Client: The target is the ribonuclease VapC from Euryarchaeota, possibly just one domain of it: MFLDTSAVIELFLGTEKGKRVLESIKEEEAFISIITYAEVAMWCKREGKDFEIWRENVEKITSVVDLDPQIAYDAANITFEAKQKDKSFGIIDGIILASARSVNQRLITKDKHFEGFSDVVIL
The starting design is a minibinder of 94 residues: GLSKKDKKARKEIVKELKELREISKKYKSKKSKKLEESFRKTIAALNNEDTTPNQLVGYLEFVRIFIDLVMGDKGKDAIKRVKKSIKAMEKVAQ

Computed backbone of the complex, before any changes:
Amino acid sequence: MFLDTSAVIELFLGTEKGKRVLESIKEEEAFISIITYAEVAMWCKREGKDFEIWRENVEKITSVVDLDPQIAYDAANITFEAKQKDKSFGIIDGIILASARSVNQRLITKDKHFEGFSDVVIL
Amino acid sequence: GLSKKDKKARKEIVKELKELREISKKYKSKKSKKLEESFRKTIAALNNEDTTPNQLVGYLEFVRIFIDLVMGDKGKDAIKRVKKSIKAMEKVAQ
């Protein structure tokens, strides 16, 4: 399973949706984008949490997918097509989905912009 | 040093984590070694006066996550006990 930032935060907060995330990665490898590091670091600053403890520990349960030129090109294609139906679908959304696809994983997210994608599980 | 309230909370949490660590050993999972490491590091952090209460909350959050990954529904009581420890350490941090 590939987790976006919204799913990762639910996991850390221990919410009902966070429990669904845990169930989806219990017997599978979990993946995150390198962009999720930046977003979680910002969340830690806002919430007074220690990012380095988060980073050290999340690396024990996830593999990080770096942004490379192929993922960037794929993200642009996804975003361009998705904007034809939903103009609020952004390039970051495209990068997250392209990253998930690069490792053959379904994306789990709270973001309803991903409705209609067969390889996305919405929380 | 640490305040009297802080020292007491850390001692109680260490005792709690040692009990949960023994309970968790009865469960086999691909993530069992990671849960064991999380217990070890968290107990060491609780015993280190330089570790802040906010840092300890972070360590405890991951103990909870690894308990859930290893024990699943059988870890429900253990998770509740760790959440109580998190709340205790959050009060010390205030």
Where do they meet?

Consultant: The site is mostly helical. The target offers hydrophobic F12, L22, I25, I53, W54 and I61, bordered by charged residues such as K19, D50, E56 and K60. The binder faces them with its second and third helices. Every structure and outcome here is computed, and none rests on a binding measurement.

Client: The first round is L69->Y. How does it compare with the reference, for now the starting design?

Consultant: It is inferior by the score. The binder's L69, on helix 3, rests against target L22. Tyrosine brings a larger, rigid ring that may not fit there, but the variant has no reliably predicted binding mode, so its contacts can't be read.

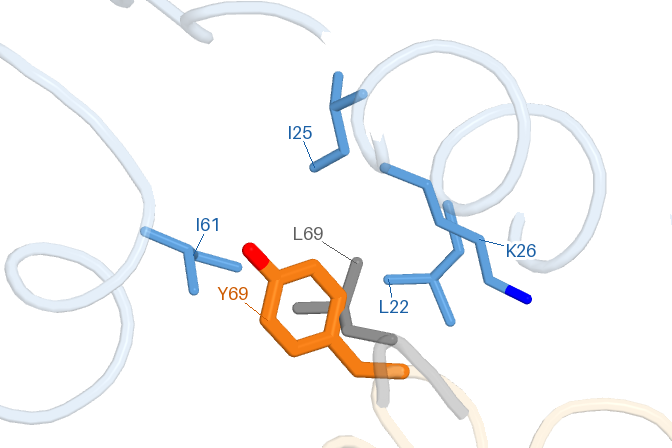
L69->Y beside target L22, I25, K26 and I61, with the old side chain gray, the new one orange and target residues blue. Here and below, any dashes link polar atoms that lie close in one sampled model; only those that persist from model to model count as bonds in the text.

Client: What about L69->E?

Consultant: This too is inferior by the score, and the binder's placement is again uncertain. A carboxylate is presumably a poor substitute for leucine against the hydrocarbon side chain of target L22.

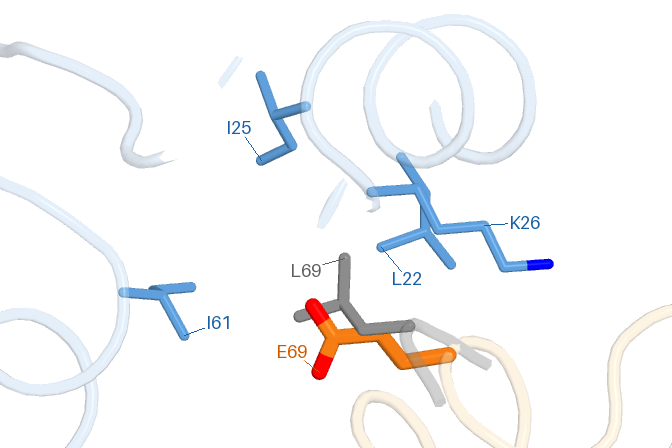
L69->E with target L22, I25, K26 and I61.

Client: How does F62->Y fare, also on helix 3?

Consultant: By the score, it is inferior. The binder's F62 nestles among target F12, W54, N57 and V58. Tyrosine adds only a hydroxyl, yet no dependable complex emerges. The pocket may lack room or a partner for that group.

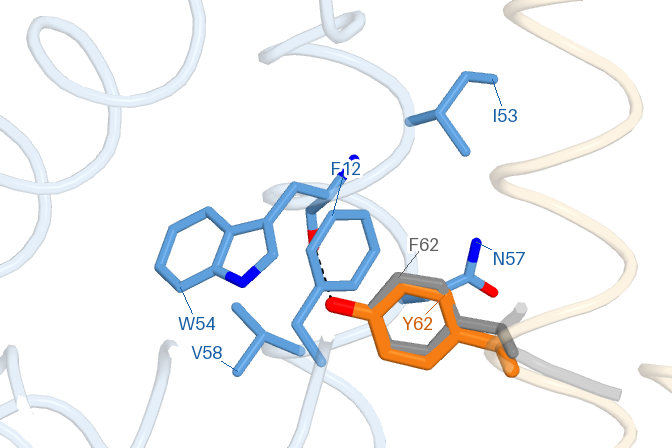
F62->Y among target F12, I53, W54, N57 and V58.

Client: And F62->H?

Consultant: Histidine is inferior by the score as well, with no trustworthy arrangement to inspect. Its smaller, more polar ring probably matches target F12 and W54 less well. The reference keeps phenylalanine.

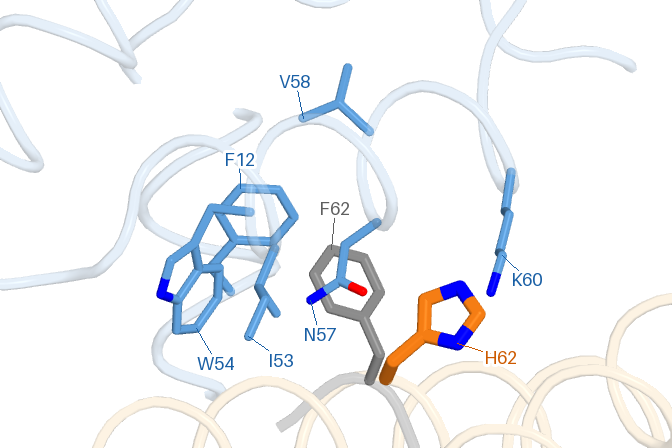
F62->H among target F12, I53, W54, N57, V58 and K60.

Client: What does K31->Y do on helix 2?

Consultant: It is far superior by the score and becomes the reference. The lysine only grazes target I25 and K26. Tyrosine lies against target I61 and hydrogen-bonds to the backbone of I25, while binder D68 gains a backbone hydrogen bond with target K26. The likely advantage is that one side chain both covers hydrophobic surface and supplies a well-placed polar group.

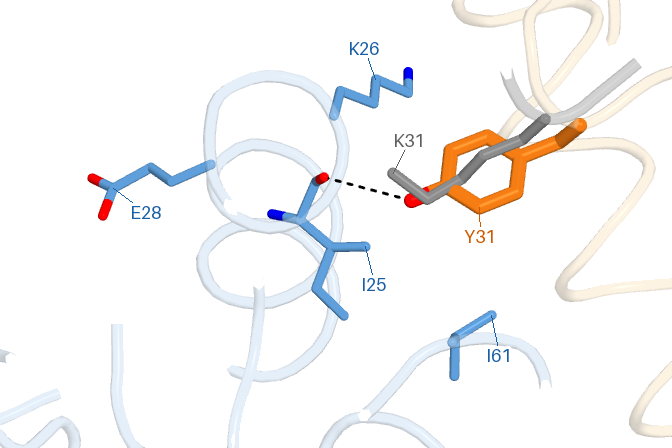
K31->Y near target I25, K26, E28 and I61.

Client: With Y31 in place, what about K34->V, one turn along?

Consultant: The substitution is superior by the score, so it joins the reference. Valine gives up the lysine's hydrogen bond to the backbone of target K60 but still touches that residue. Binder F66 also shifts from target K60 to N57. A compact nonpolar group may suit K60's aliphatic stem, and it removes a positive charge from beside another.

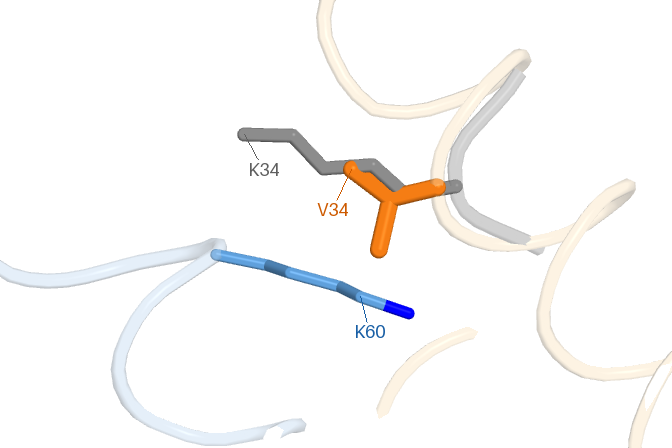
K34->V next to target K60.

Client: How does the charge reversal K41->E come out?

Consultant: It is superior by the score and is carried forward. On helix 2, the binder's K41 forms a salt bridge with target E56 but sits near the positive K60. Glutamate bridges to K60 instead. With opposite target charges so close together, either residue faces a compromise, and pairing with K60 appears to be the better one.

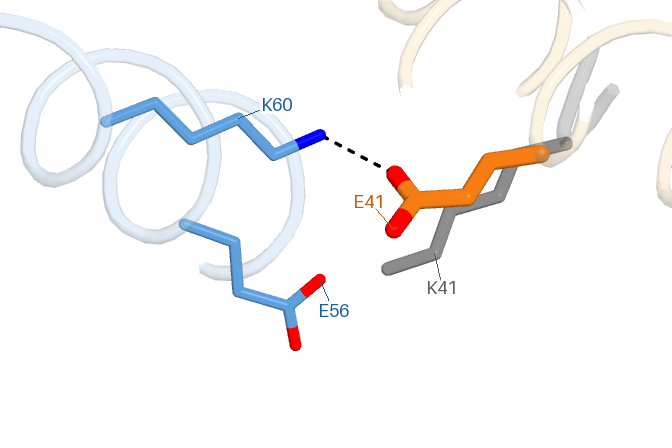
K41->E with target E56 and K60.

Client: What happens with F62->L on this reference?

Consultant: It is far inferior by the score. Leucine touches target I53 and N57 but loses the phenylalanine's contacts with F12, W54 and V58. Hydrophobicity alone seems insufficient, since the shorter, branched side chain no longer reaches the target's aromatic pair.

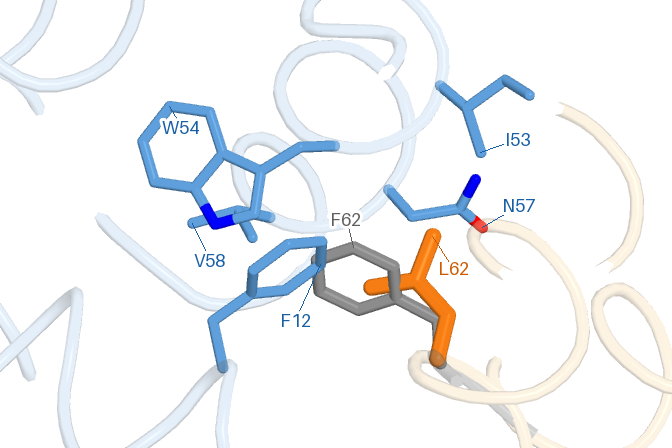
F62->L among target F12, I53, W54, N57 and V58.

Client: And G58->E, on helix 3?

Consultant: By the score it is superior, and the reference takes it on. Glycine hardly meets target I53. Glutamate lies along target K49, D50 and I53, hydrogen-bonding to W54 and to the D50 backbone. It plausibly helps by filling a gap and satisfying polar groups there.

Other contacts move too. Binder K30 gains hydrogen bonds to the backbone of target I25 and E28, and binder V34 reaches target I61. Meanwhile, binder Q55 loses its packing against target D50, and binder R64 its bond to the target's F12 backbone.

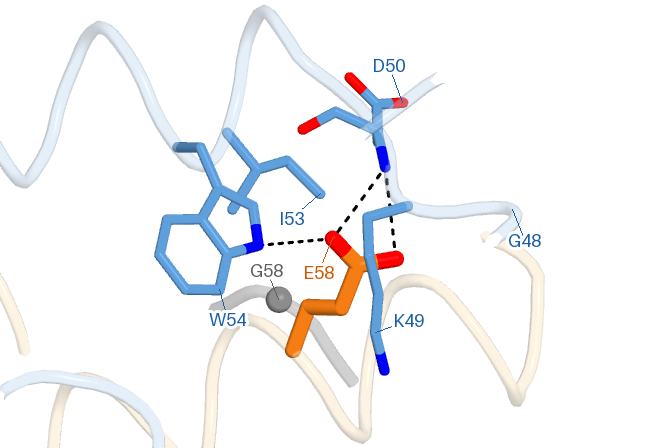
G58->E beside target G48, K49, D50, I53 and W54.

Client: How does I65->Y compare?

Consultant: It is inferior by the score. Both side chains touch target F12 from helix 3, so the ring gains no new partner. Elsewhere, binder Y31 loses its packing against target I25, binder D68 leaves target L22, and binder R64 loses a hydrogen bond to the target's L13 backbone. The extra bulk may be nudging the binder out of position.

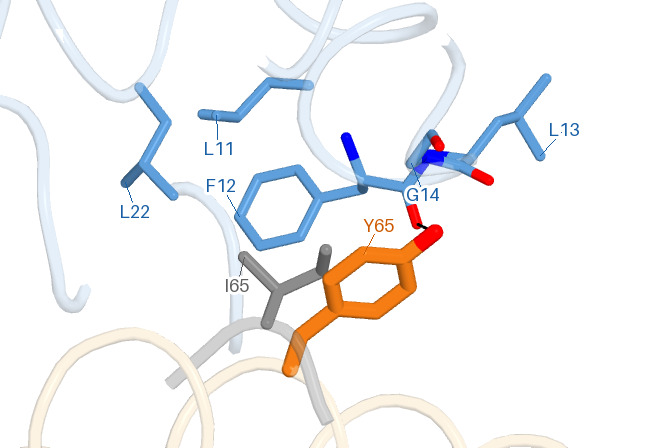
I65->Y near target L11, F12, L13, G14 and L22.

Client: What about V34->N?

Consultant: Asparagine is inferior by the score. It restores the hydrogen bond to the target's K60 backbone that the original lysine made, but loses valine's contact with target I61. Binder F66 also parts from target F12. Both lysine and asparagine make that bond and both trail valine, suggesting that nonpolar fit matters more here.

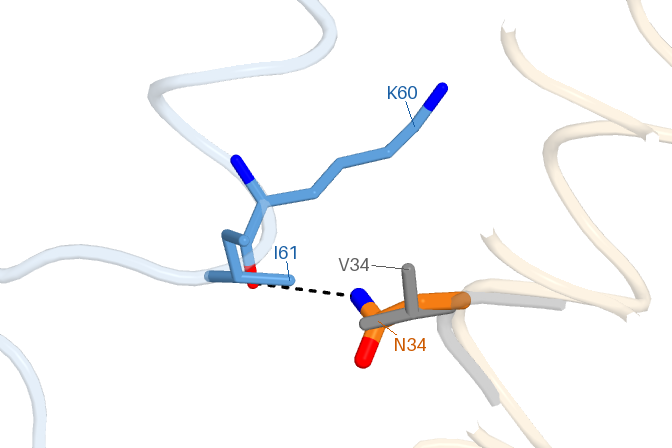
V34->N with target K60 and I61.

Client: Where does F62->M land?

Consultant: It is far inferior by the score. Methionine keeps contact with target F12, W54 and N57, losing I53. Binder E61 and R64 pick up contacts with target F12, but binder F66 loses its own, and binder K30 and R64 drop their backbone bonds to target I25 and L13, respectively. A flexible chain can evidently reach the pocket, but probably can't fill it as a flat phenyl ring does.

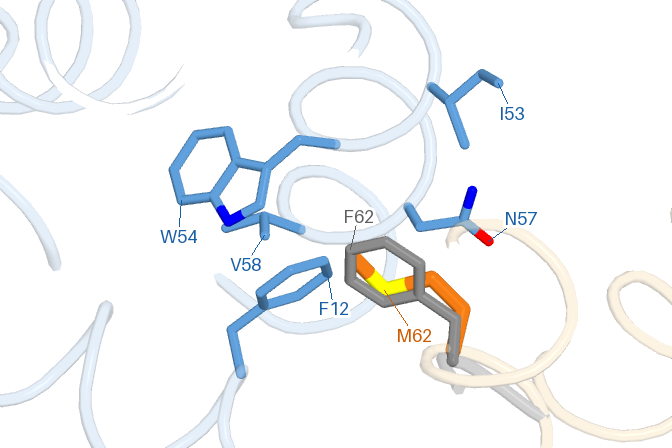
F62->M among target F12, I53, W54, N57 and V58.

Client: What does R64->Y change?

Consultant: It is level with the reference by the score, so arginine stays. From helix 3, arginine hydrogen-bonds to the backbone of target L13, whereas tyrosine only brushes L13 and G14. That bond seems to contribute little by itself.

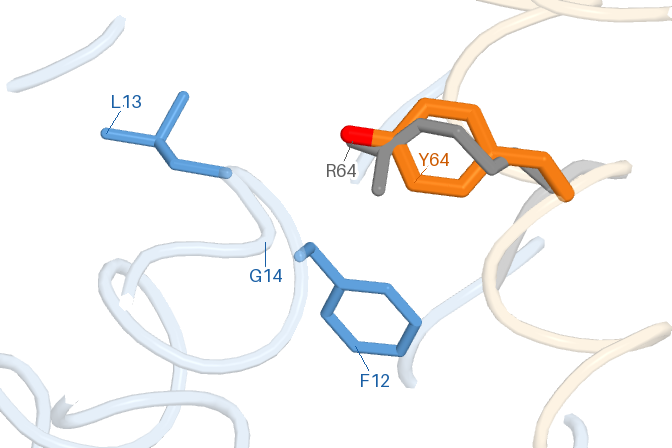
R64->Y near target F12, L13 and G14.

Client: And Q55->I, earlier in that helix?

Consultant: The two are about equal by the score, and glutamine is retained. It hydrogen-bonds to target D50 and leans on I53, while isoleucine sits against both without the bond. Nonpolar contact may roughly compensate for the polar one.

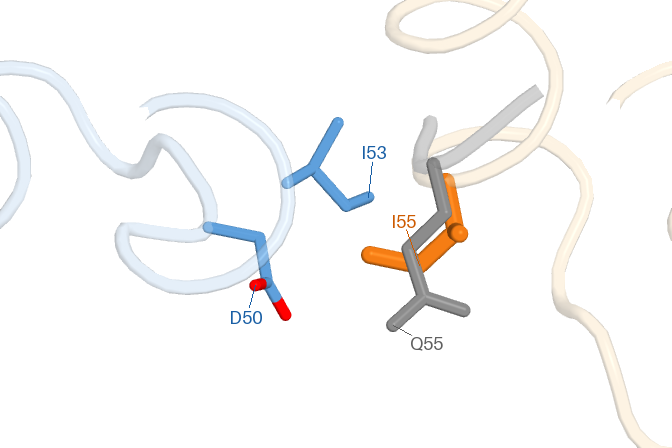
Q55->I with target D50 and I53.

Client: How does E58->F do?

Consultant: It is inferior by the score. The ring keeps contact with target K49, D50 and I53 and also lies against F12, W43, C44 and W54, but both glutamate hydrogen bonds vanish. Binder E37 gains a salt bridge to target K60, and binder E61 and R64 engage target F12. However, binder K30 loses its backbone bonds and binder V34 leaves target I61. Broader contact apparently doesn't repay the lost hydrogen bonds and the rearrangement.

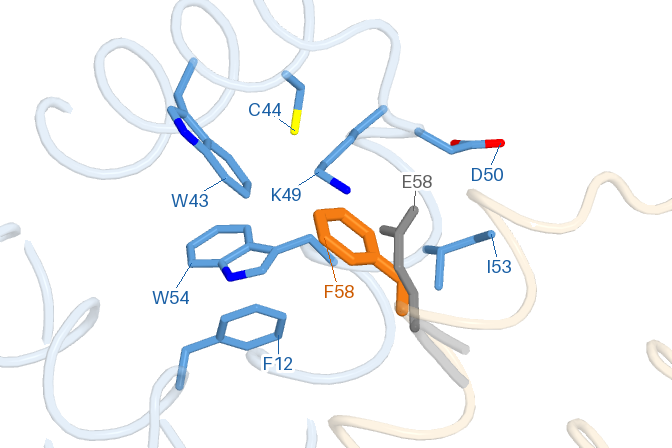
E58->F among target F12, W43, C44, K49, D50, I53 and W54.

Client: What is the outcome of L69->R?

Consultant: By the score, it is far inferior. In this reference, leucine touches target L22 and I25. Arginine keeps both and adds a hydrogen bond to the I25 backbone, though binder Y31 loses its packing there. The contacts alone don't explain so large a drop. Placing a charge on this hydrophobic patch may be costly.

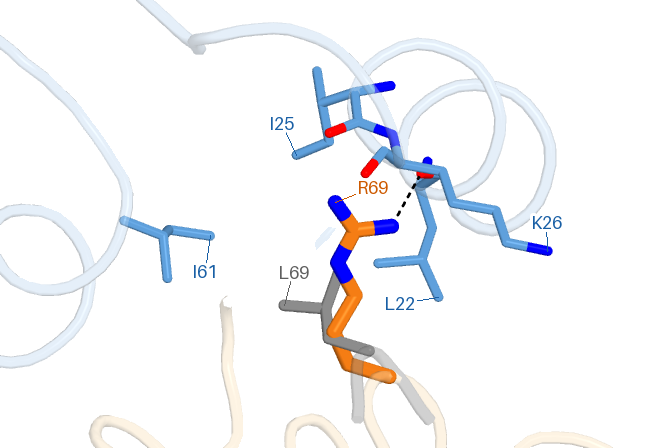
L69->R with target L22, I25, K26 and I61.

Client: How about F66->Q?

Consultant: That substitution is far inferior by the score. The binder's F66, on helix 3, spans target F12, N57, K60 and I61, whereas glutamine merely skims N57 and I61. Binder Y31 and V34 lose their packing against target I25 and I61, respectively, and binder R64 loses its bond to target L13. The ring probably seats its neighbors as well as covering the target.

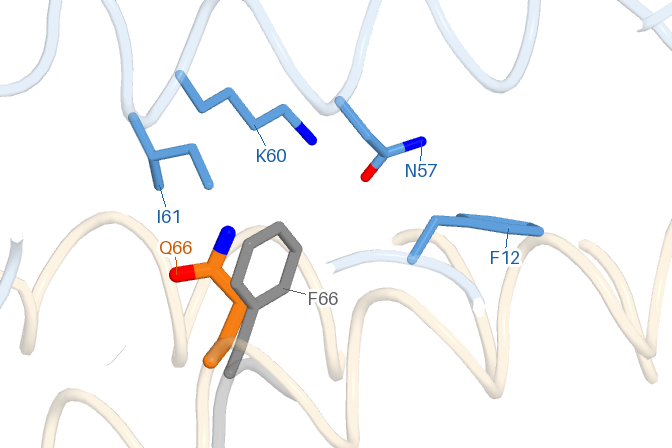
F66->Q among target F12, N57, K60 and I61.

Client: And L69->Q?

Consultant: Glutamine is far inferior by the score. It still touches target L22, but both it and binder Y31 lose their packing against target I25. Since even a neutral amide fares badly, charge can't be the whole explanation at this position. All four replacements add a polar group, which suggests that the patch prefers a purely hydrocarbon side chain.

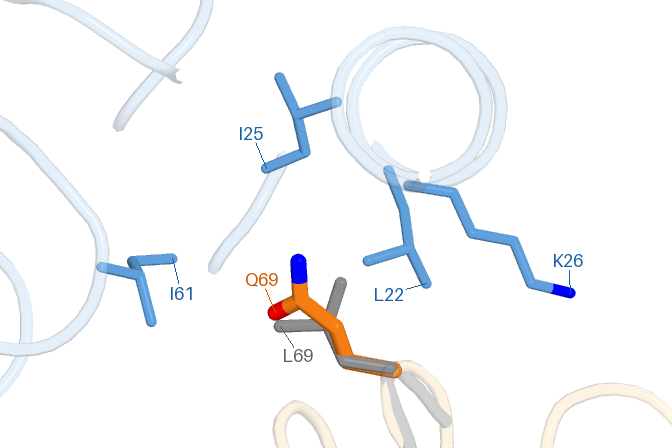
L69->Q with target L22, I25, K26 and I61.

Client: Which design is best overall?

Consultant: The one carrying K31->Y/K34->V/K41->E/G58->E. It is far superior to the start by the score, and its interface is predicted with confidence, though whether it really binds is unknown.
Its sequence is: GLSKKDKKARKEIVKELKELREISKKYKSKYSKVLEESFRETIAALNNEDTTPNQLVEYLEFVRIFIDLVMGDKGKDAIKRVKKSIKAMEKVAQ

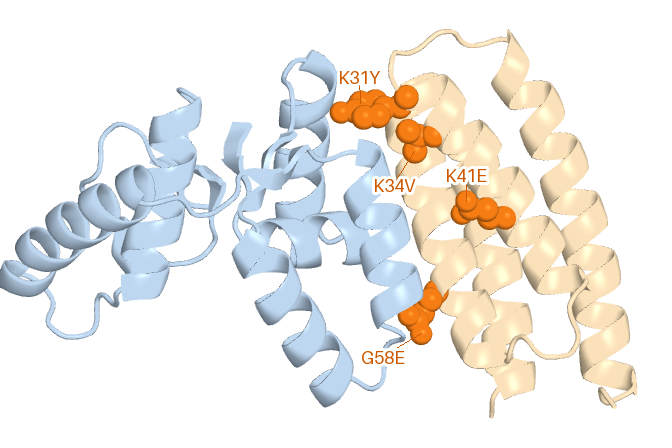
The whole final complex, with the target pale blue, the binder pale orange and side chains that differ from the start as orange spheres.

Client: So what does this target want from a binder?

Consultant: The predictions favor a hydrophobic center on the binder's helix 3: F62 against target F12 and W54, F66 across target F12 and I61, I65 beside target F12, and L69 over target L22 and I25.

Around that center, they favor a tyrosine at binder position 31 that packs and bonds to the target's I25 backbone, and a small nonpolar valine at 34. They also favor glutamates at 41, pairing with target K60, and at 58, hydrogen-bonding to target W54 and the D50 backbone. Binder positions 55 and 64 each tolerate the one alternative tried.

They disfavor polar or charged groups at binder positions 62, 66 and 69, aliphatic stand-ins for the ring at 62, and the bulky aromatics tried at 58 and 65. In these models, an extra hydrogen bond is a poor trade when it costs hydrophobic packing.